The starting design was a nanobody, modelled against an Asp23/Gls24 family envelope stress response protein from Williamsia. It sat with CDR3 along the target's strands and CDR1 against a helix. Its structures and all the binding effects described here, however believable, were computed and never measured.

The target sequence: MSSDAEVADAVVAATTSVPGVTGLNSGRFGEVATYTAGRRIVGVRLQEFSGEVHIEVDLSRNVMDTADAVRAAAEKASGRTITVIVEDVTVADPPPGEIADHDAVVGTQDPPGLAAADGDR

The starting nanobody: QVQLQESGGGLVQSGGSLRLSCAASRNDDRFYNMGWYRQAPGNQRELVASIADSGITYYVDSVKGRFTISRDIAENTVYLQMNSLNPEDTAVYYCKGTLQGYDSIHPYWGKGTQVTVSS

Co-folded model of the target and the binder:
Amino acid sequence: MSSDAEVADAVVAATTSVPGVTGLNSGRFGEVATYTAGRRIVGVRLQEFSGEVHIEVDLSRNVMDTADAVRAAAEKASGRTITVIVEDVTVADPPPGEIADHDAVVGTQDPPGLAAADGDR
Amino acid sequence: QVQLQESGGGLVQSGGSLRLSCAASRNDDRFYNMGWYRQAPGNQRELVASIADSGITYYVDSVKGRFTISRDIAENTVYLQMNSLNPEDTAVYYCKGTLQGYDSIHPYWGKGTQVTVSS
């Protein structure tokens, strides 16, 4: 079995690759994290056979579809049963200058070159 | 604001090599994870290779033994050495960086660089 650090790294990579995910979040008090030697892996909490992933999502996509895709990706990456918690949603413009401009959203520059490539948008 | 800039794409003969580079616009940002993704026409984007802050690497099976990901932390740059290229490697290659904040992690993507492998 991979260490919790390796599993958490894989889960972060898989989660942030799902269209509609704008980030992971450590919860209201910073309580959701996996701790390794010298590192704090935000937004992932693991148990032996299960885990939690706490995400931020883009409301321009169906939130439940995004969460379901994250669960599938995180379960594949971890080999564990994953609960996805949506901690925050984005319905408004991101702060000015946050993106490569005009690609929409944040992480808004959906490859290839925009949200349109992430599906039916 | 973080921006990622890819370079090193182009046209190459089958069996050839290319080296992709991706540099962040600011050297003071610390990326938790960096990686390369690719998208061929009509396909969904797929992960090619990634490298975590810990140094742990991952490769998709189709590129194992042919591609090598590496990073220069001081230059905030990630590289993808692509050897023994074949026409099925033709795609737009995207750099992804995951920026680590205190309470959140956010991904950023480059604009992509075209790699074309002729037979």

Numbering runs sequentially along each chain, without an antibody scheme. Mutated residues are always the binder's, and the partners they touch are the target's. In CDR3, Asp103 and Ile105 paired backbone to backbone with the target's Ser26 and Leu24, while Tyr32 in CDR1 lay on the target's Val12 and Ile41. Each trial was made on the best design so far, the template.

The first trial, Thr98→Leu/Pro107→Ile, changed CDR3 where the threonine grazed the helix residue Thr16 and the proline rested on it. Relative to the start, it was predicted to bind better, and it became the template. In a shifted pose, both new side chains packed against Thr16, and Ile107 also touched Thr22 and paired with its backbone. Proline has no amide hydrogen, so replacing it may have extended the strand pairing.

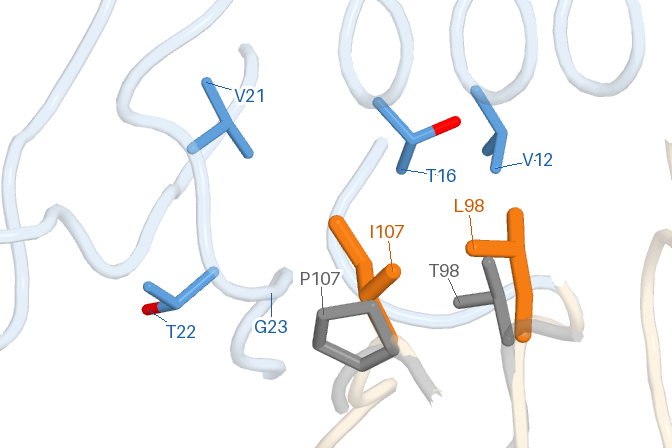
Pro107→Ile/Thr98→Leu near Thr16 and Thr22, with the old binder laid onto the new pose, old side chains gray, new ones orange and target residues blue. Each close-up shows one of several predicted models, with close polar atoms joined by dashes; the description keeps to bonds found in a majority of the models.

Asp103→His/Ile107→Tyr altered the backbone partners of Ser26 and Thr22. The predicted effect was affinity-reducing. His103 kept its bonds, but Tyr107 traded the pairing with Thr22 for a hydrogen bond to Val21's backbone, perhaps a poor exchange.

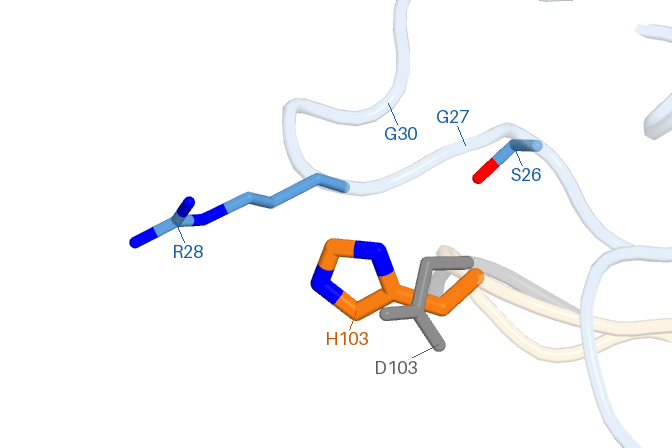
Asp103→His beside the target's Ser26 and Arg28.

Tyr32→Arg/Ile107→Ser replaced the ring that lay on Val12 and Ile41 and hydrogen-bonded to Asp9, along with the isoleucine on Thr16 and Thr22. With these mutations, the binder was expected to bind worse. No reliable pose emerged, possibly because both sites lost hydrophobic cover.

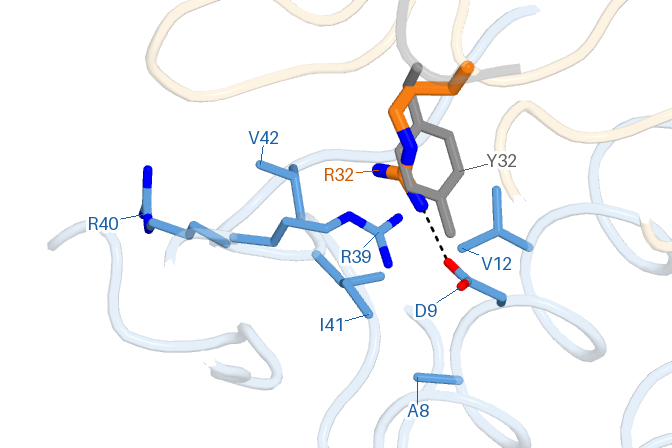
Tyr32→Arg near the target's Asp9, Val12 and Ile41.

Ser54→Thr/Ile105→Trp changed a CDR2 serine bonded to Asp9 and the isoleucine lying on Leu24 and Val42. This pair was predicted to bind better than the template, and was carried forward. Trp105 kept the backbone pairing and also reached Ile41, suggesting room for a larger hydrophobic group. Thr54 only brushed Arg39, and as the pose shifted the binder's Asp103 formed a salt bridge with Arg40.

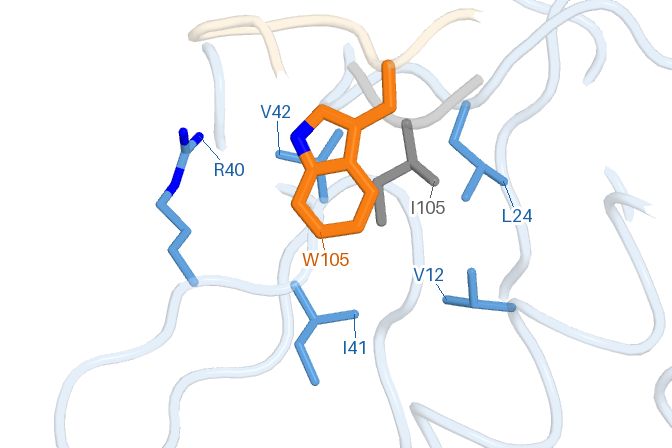
Ile105→Trp among the target's Leu24, Ile41 and Val42.

Leu98→Gln/Ile107→His put polar groups in place of the side chains covering Thr16. The computed effect was strongly affinity-reducing. The model could not place the binder with confidence, consistent with this patch preferring nonpolar partners.

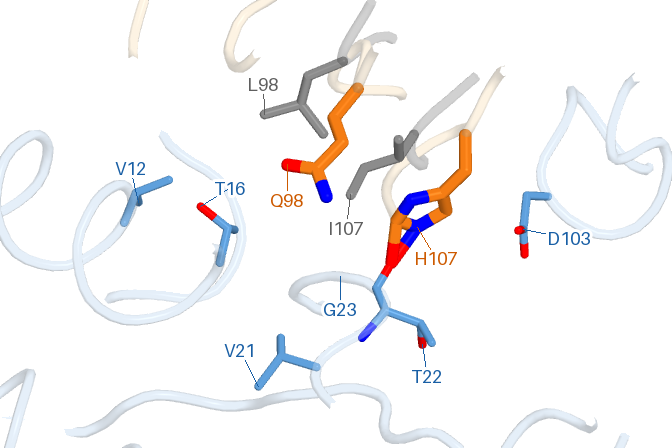
Ile107→His/Leu98→Gln around the target's Thr16, Val21 and Thr22.

Ser50→Thr/Ala52→Ile/Trp105→Met changed two CDR2 residues with no lasting contact, plus the tryptophan on Leu24, Ile41 and Val42. So modified, the binder was predicted to bind better, and all three entered the template. Ile52 packed against Asp9, while Thr50 stayed clear of the target. Met105 lay on Val12, Leu24 and Val42, and the binder's Tyr32 settled onto Ile41. Added CDR2 packing or methionine's flexibility could explain the gain.

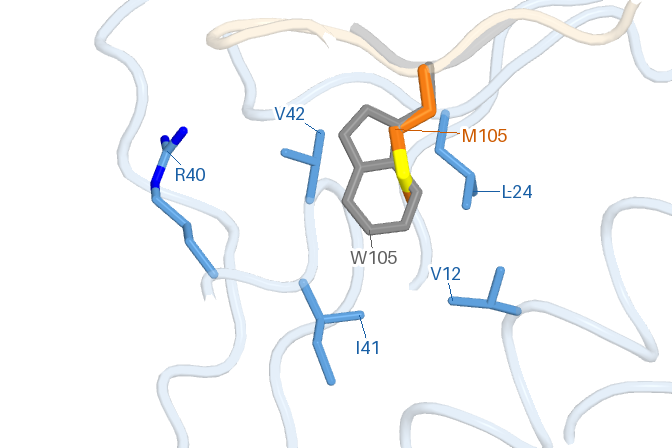
Trp105→Met among the target's Val12, Leu24 and Val42.

Gly101→Ala/Tyr102→Phe/Ser104→Val involved a tyrosine whose backbone bonded to Arg40 and two neighbors that skimmed the strands. Against the template, it was expected to bind worse. The mutated residues kept their contacts, leaving the result largely unexplained, though the binder's Met105 slipped off Val12.

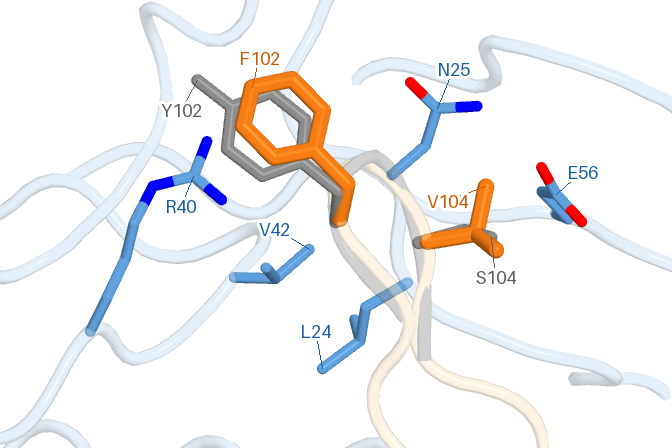
Tyr102→Phe/Ser104→Val near the target's Asn25, Arg40 and Val42.

Tyr32→Arg/Ile52→Val/Tyr58→Phe changed the ring on Val12 and Ile41, the isoleucine on Asp9 and a tyrosine without a steady partner. It was predicted to reduce affinity sharply. Val52 still touched Asp9 and Phe58 found Ala10, but Arg32 gave up the ring's packing and sat close to the target's Arg39. Repulsion between those positive charges likely contributed.

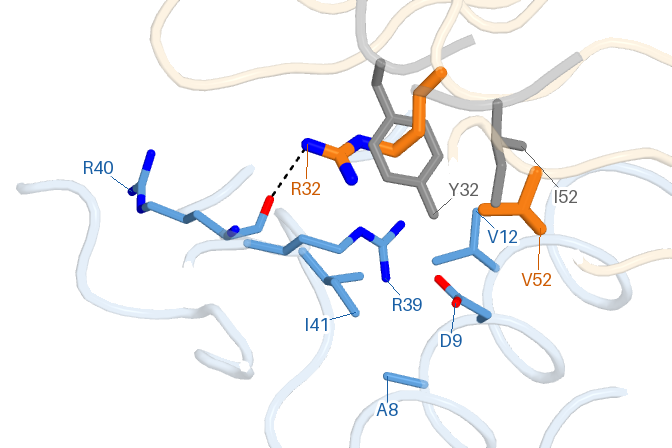
Tyr32→Arg/Ile52→Val near the target's Asp9, Val12 and Arg39.

Tyr58→Asn/Ile107→Arg replaced that same free tyrosine and the isoleucine, by then resting on Thr16, Val21 and Thr22. With this pair, weaker binding was expected. Asn58 found no partner. Arg107 kept the backbone pairing but lost the packing, suggesting that pairing alone was not enough.

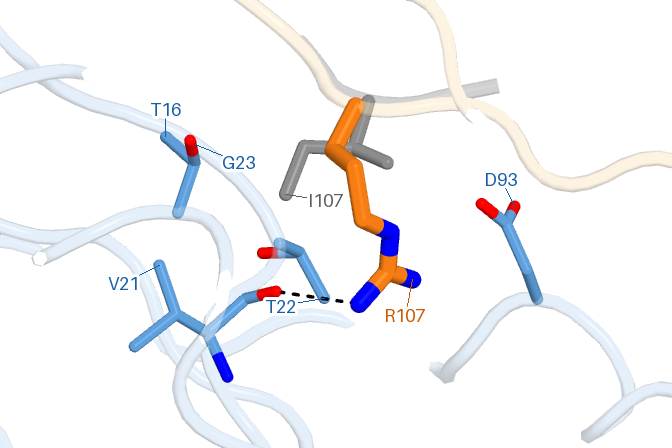
Ile107→Arg beside the target's Thr16, Val21 and Thr22.

Asp53→Thr/Thr54→Asn changed the CDR2 residues that held Arg39, by a salt bridge and by packing respectively. Compared with the template, the modelled binding was worse. Both replacements only grazed Arg39, and the binder's Ile52 left Asp9. Losing the complementary charge was a plausible cause.

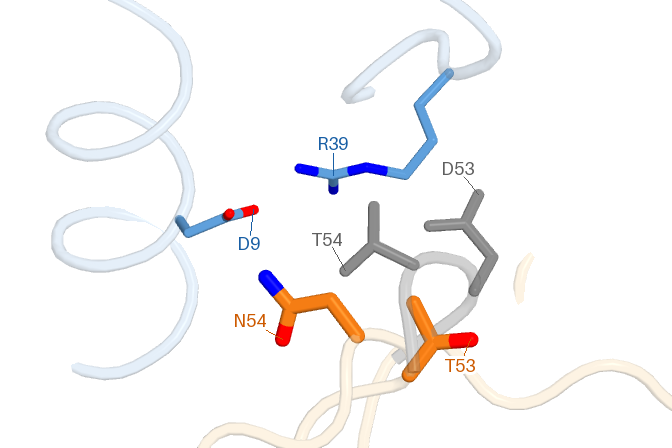
Thr54→Asn/Asp53→Thr near the target's Asp9 and Arg39.

Ile52→Ser/His106→Ser altered the isoleucine on Asp9 and a CDR3 histidine hydrogen-bonded to Glu56. The modelled effect was heavily affinity-reducing. Ser52 made no steady contact and Ser106 merely brushed Thr22 and Gly23, both apparently too short to reach the old partners.

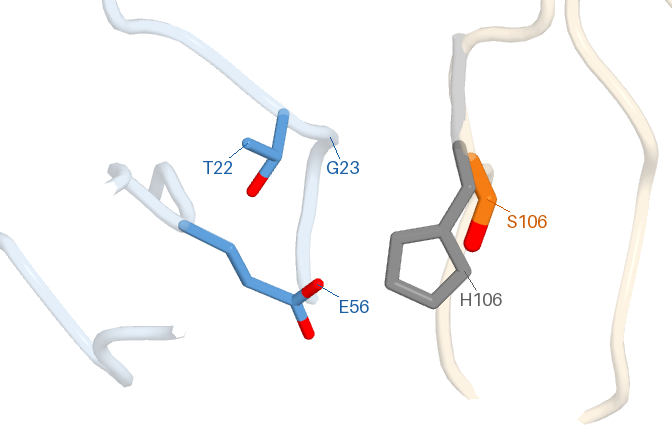
His106→Ser near the target's Thr22, Gly23 and Glu56.

Tyr32→Asn/Ile52→Tyr changed the ring on Val12 and Ile41 and the isoleucine on Asp9. Given these mutations, the binder was predicted to bind worse. The pose moved, leaving Asn32 only faintly touching Val12 and Arg39, and Tyr52 just grazing Ala13. A ring in CDR2 seemingly could not make up for the lost packing.

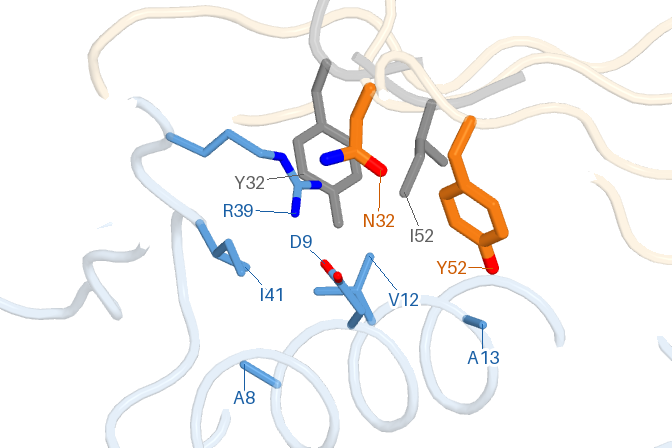
Tyr32→Asn/Ile52→Tyr around the target's Asp9, Val12 and Ala13.

Asp53→Leu/Tyr58→Lys/Met105→Lys replaced the salt-bridge partner of Arg39, the free tyrosine and the methionine on Val12, Leu24 and Val42. It was predicted to bind far worse than the template. No dependable pose was found. Placing a charge in a hydrophobic patch while removing a salt bridge would plausibly be costly.

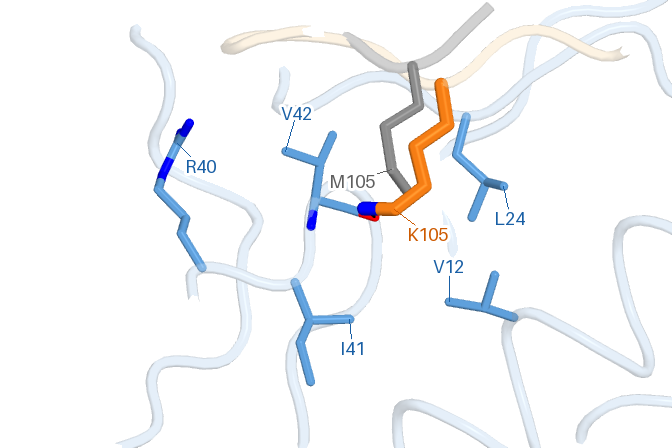
Met105→Lys among the target's Val12, Leu24 and Val42.

Ile56→Ser/Met105→Ile changed a CDR2 residue by then without steady contact, and returned that methionine to its starting identity. This was computed as affinity-reducing. Ser56 remained free, and Ile105 held Leu24 and Val42 but missed Val12, while the binder's Lys96 lost a hydrogen bond to Thr16. The branched side chain may have fitted less well.

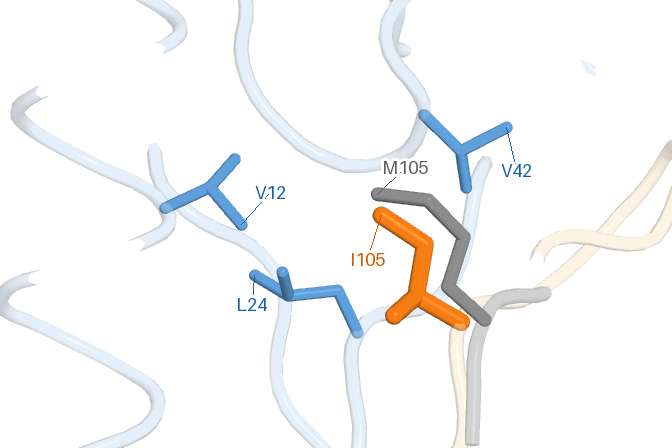
Met105→Ile beside the target's Val12, Leu24 and Val42.

Tyr32→Ser/Leu98→Val shortened the side chains lying on Val12 and Ile41 and on Thr16. With both made, much weaker binding was expected. The complex had no trustworthy pose, perhaps because too little remained to cover the helix.

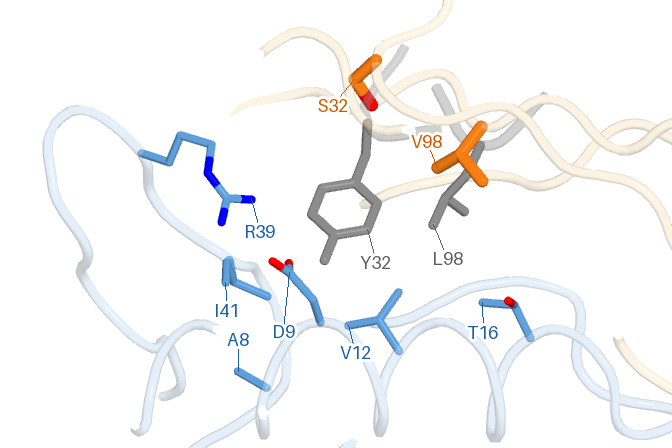
Tyr32→Ser/Leu98→Val near the target's Val12, Thr16 and Ile41.

Thr50→Ser/His106→Lys restored the original serine at a noncontacting position and replaced the histidine bonded to Glu56. Relative to the template, it was predicted to bind better, and both mutations were kept. Lys106 formed a salt bridge with Glu56, although the binder's Met105 lost its packing on Leu24. Ser50 touched nothing steadily, so the charge pair was the likelier cause.

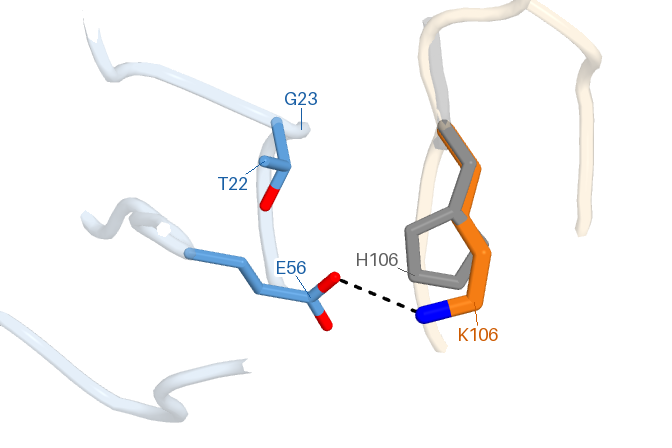
His106→Lys near the target's Glu56.

Tyr102→Pro/Ile107→Asn changed a tyrosine that packed on Arg40 and bonded through its backbone to Ser26 and Arg40, plus the isoleucine on Thr16, Val21 and Thr22. The expected effect was affinity-reducing. Pro102 kept only the Arg40 bond. Asn107 retained Thr22 but swapped packing on Thr16 and Val21 for hydrogen bonds, which may not have repaid the loss.

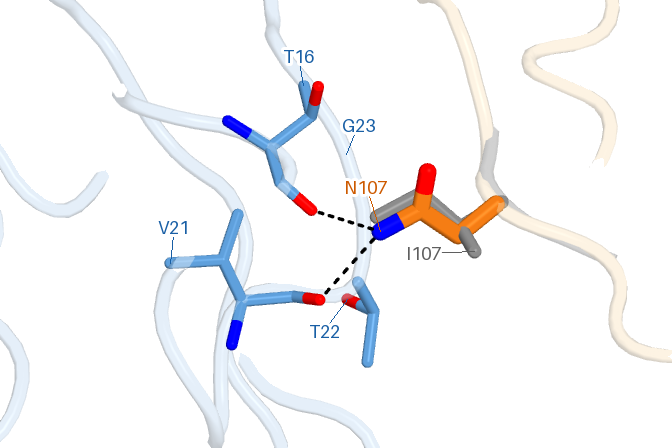
Ile107→Asn beside the target's Thr16, Val21 and Thr22.

Ile52→Lys/Thr57→Tyr replaced the isoleucine on Asp9 and a threonine that brushed Arg121. With these in place, the binder was predicted to bind worse. Despite its opposite charge, Lys52 hardly touched Asp9, and Tyr57 found no partner. The shifted pose also broke framework hydrogen bonds to the target's Ser17 and Gly97, which may have added to the cost.

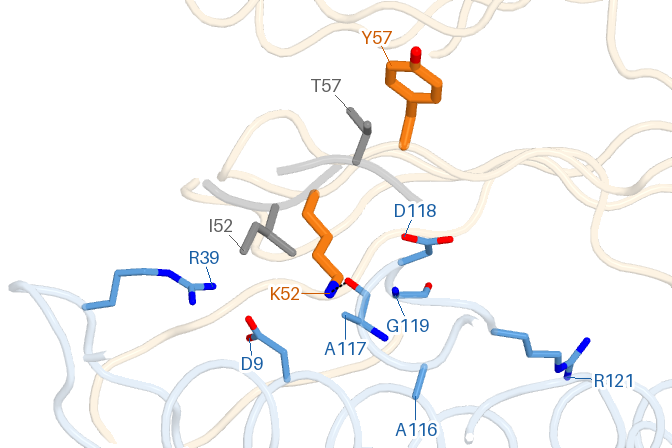
Ile52→Lys/Thr57→Tyr near the target's Asp9, Arg39 and Arg121.

The best design overall therefore came from the Thr50→Ser/His106→Lys trial. It differed from the start by Ala52→Ile/Ser54→Thr/Thr98→Leu/Ile105→Met/His106→Lys/Pro107→Ile, and was predicted to bind far better, with a confidently modelled interface.

Its sequence: QVQLQESGGGLVQSGGSLRLSCAASRNDDRFYNMGWYRQAPGNQRELVASIIDTGITYYVDSVKGRFTISRDIAENTVYLQMNSLNPEDTAVYYCKGLLQGYDSMKIYWGKGTQVTVSS

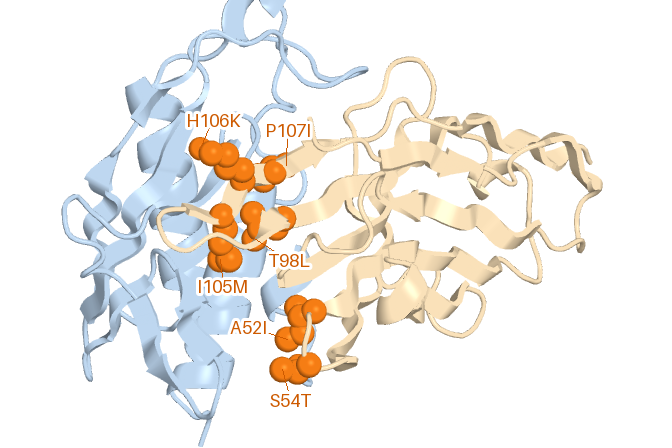
The final complex, with the target pale blue, the binder pale orange and side chains that differ from the start as orange spheres.

Because mutations always came in groups, individual preferences remained inferences. The predictions favored a CDR3 whose backbone paired with the target's Ser26, Leu24 and Thr22 through binder positions 103, 105 and 107. They favored hydrophobic side chains around that pairing: leucine at 98 and isoleucine at 107 over the target's Thr16, methionine at 105 on its Val12 and Val42, tyrosine at 32 on its Val12 and Ile41, and isoleucine at 52 against its Asp9. Charge was favored where it met a complementary partner, with the binder's Asp53 facing the target's Arg39 and Lys106 facing Glu56. The predictions argued against shrinking the packing residues, making them polar or charged, introducing tyrosine at 52 or 107, and placing a positive charge at 32, close to the target's Arg39.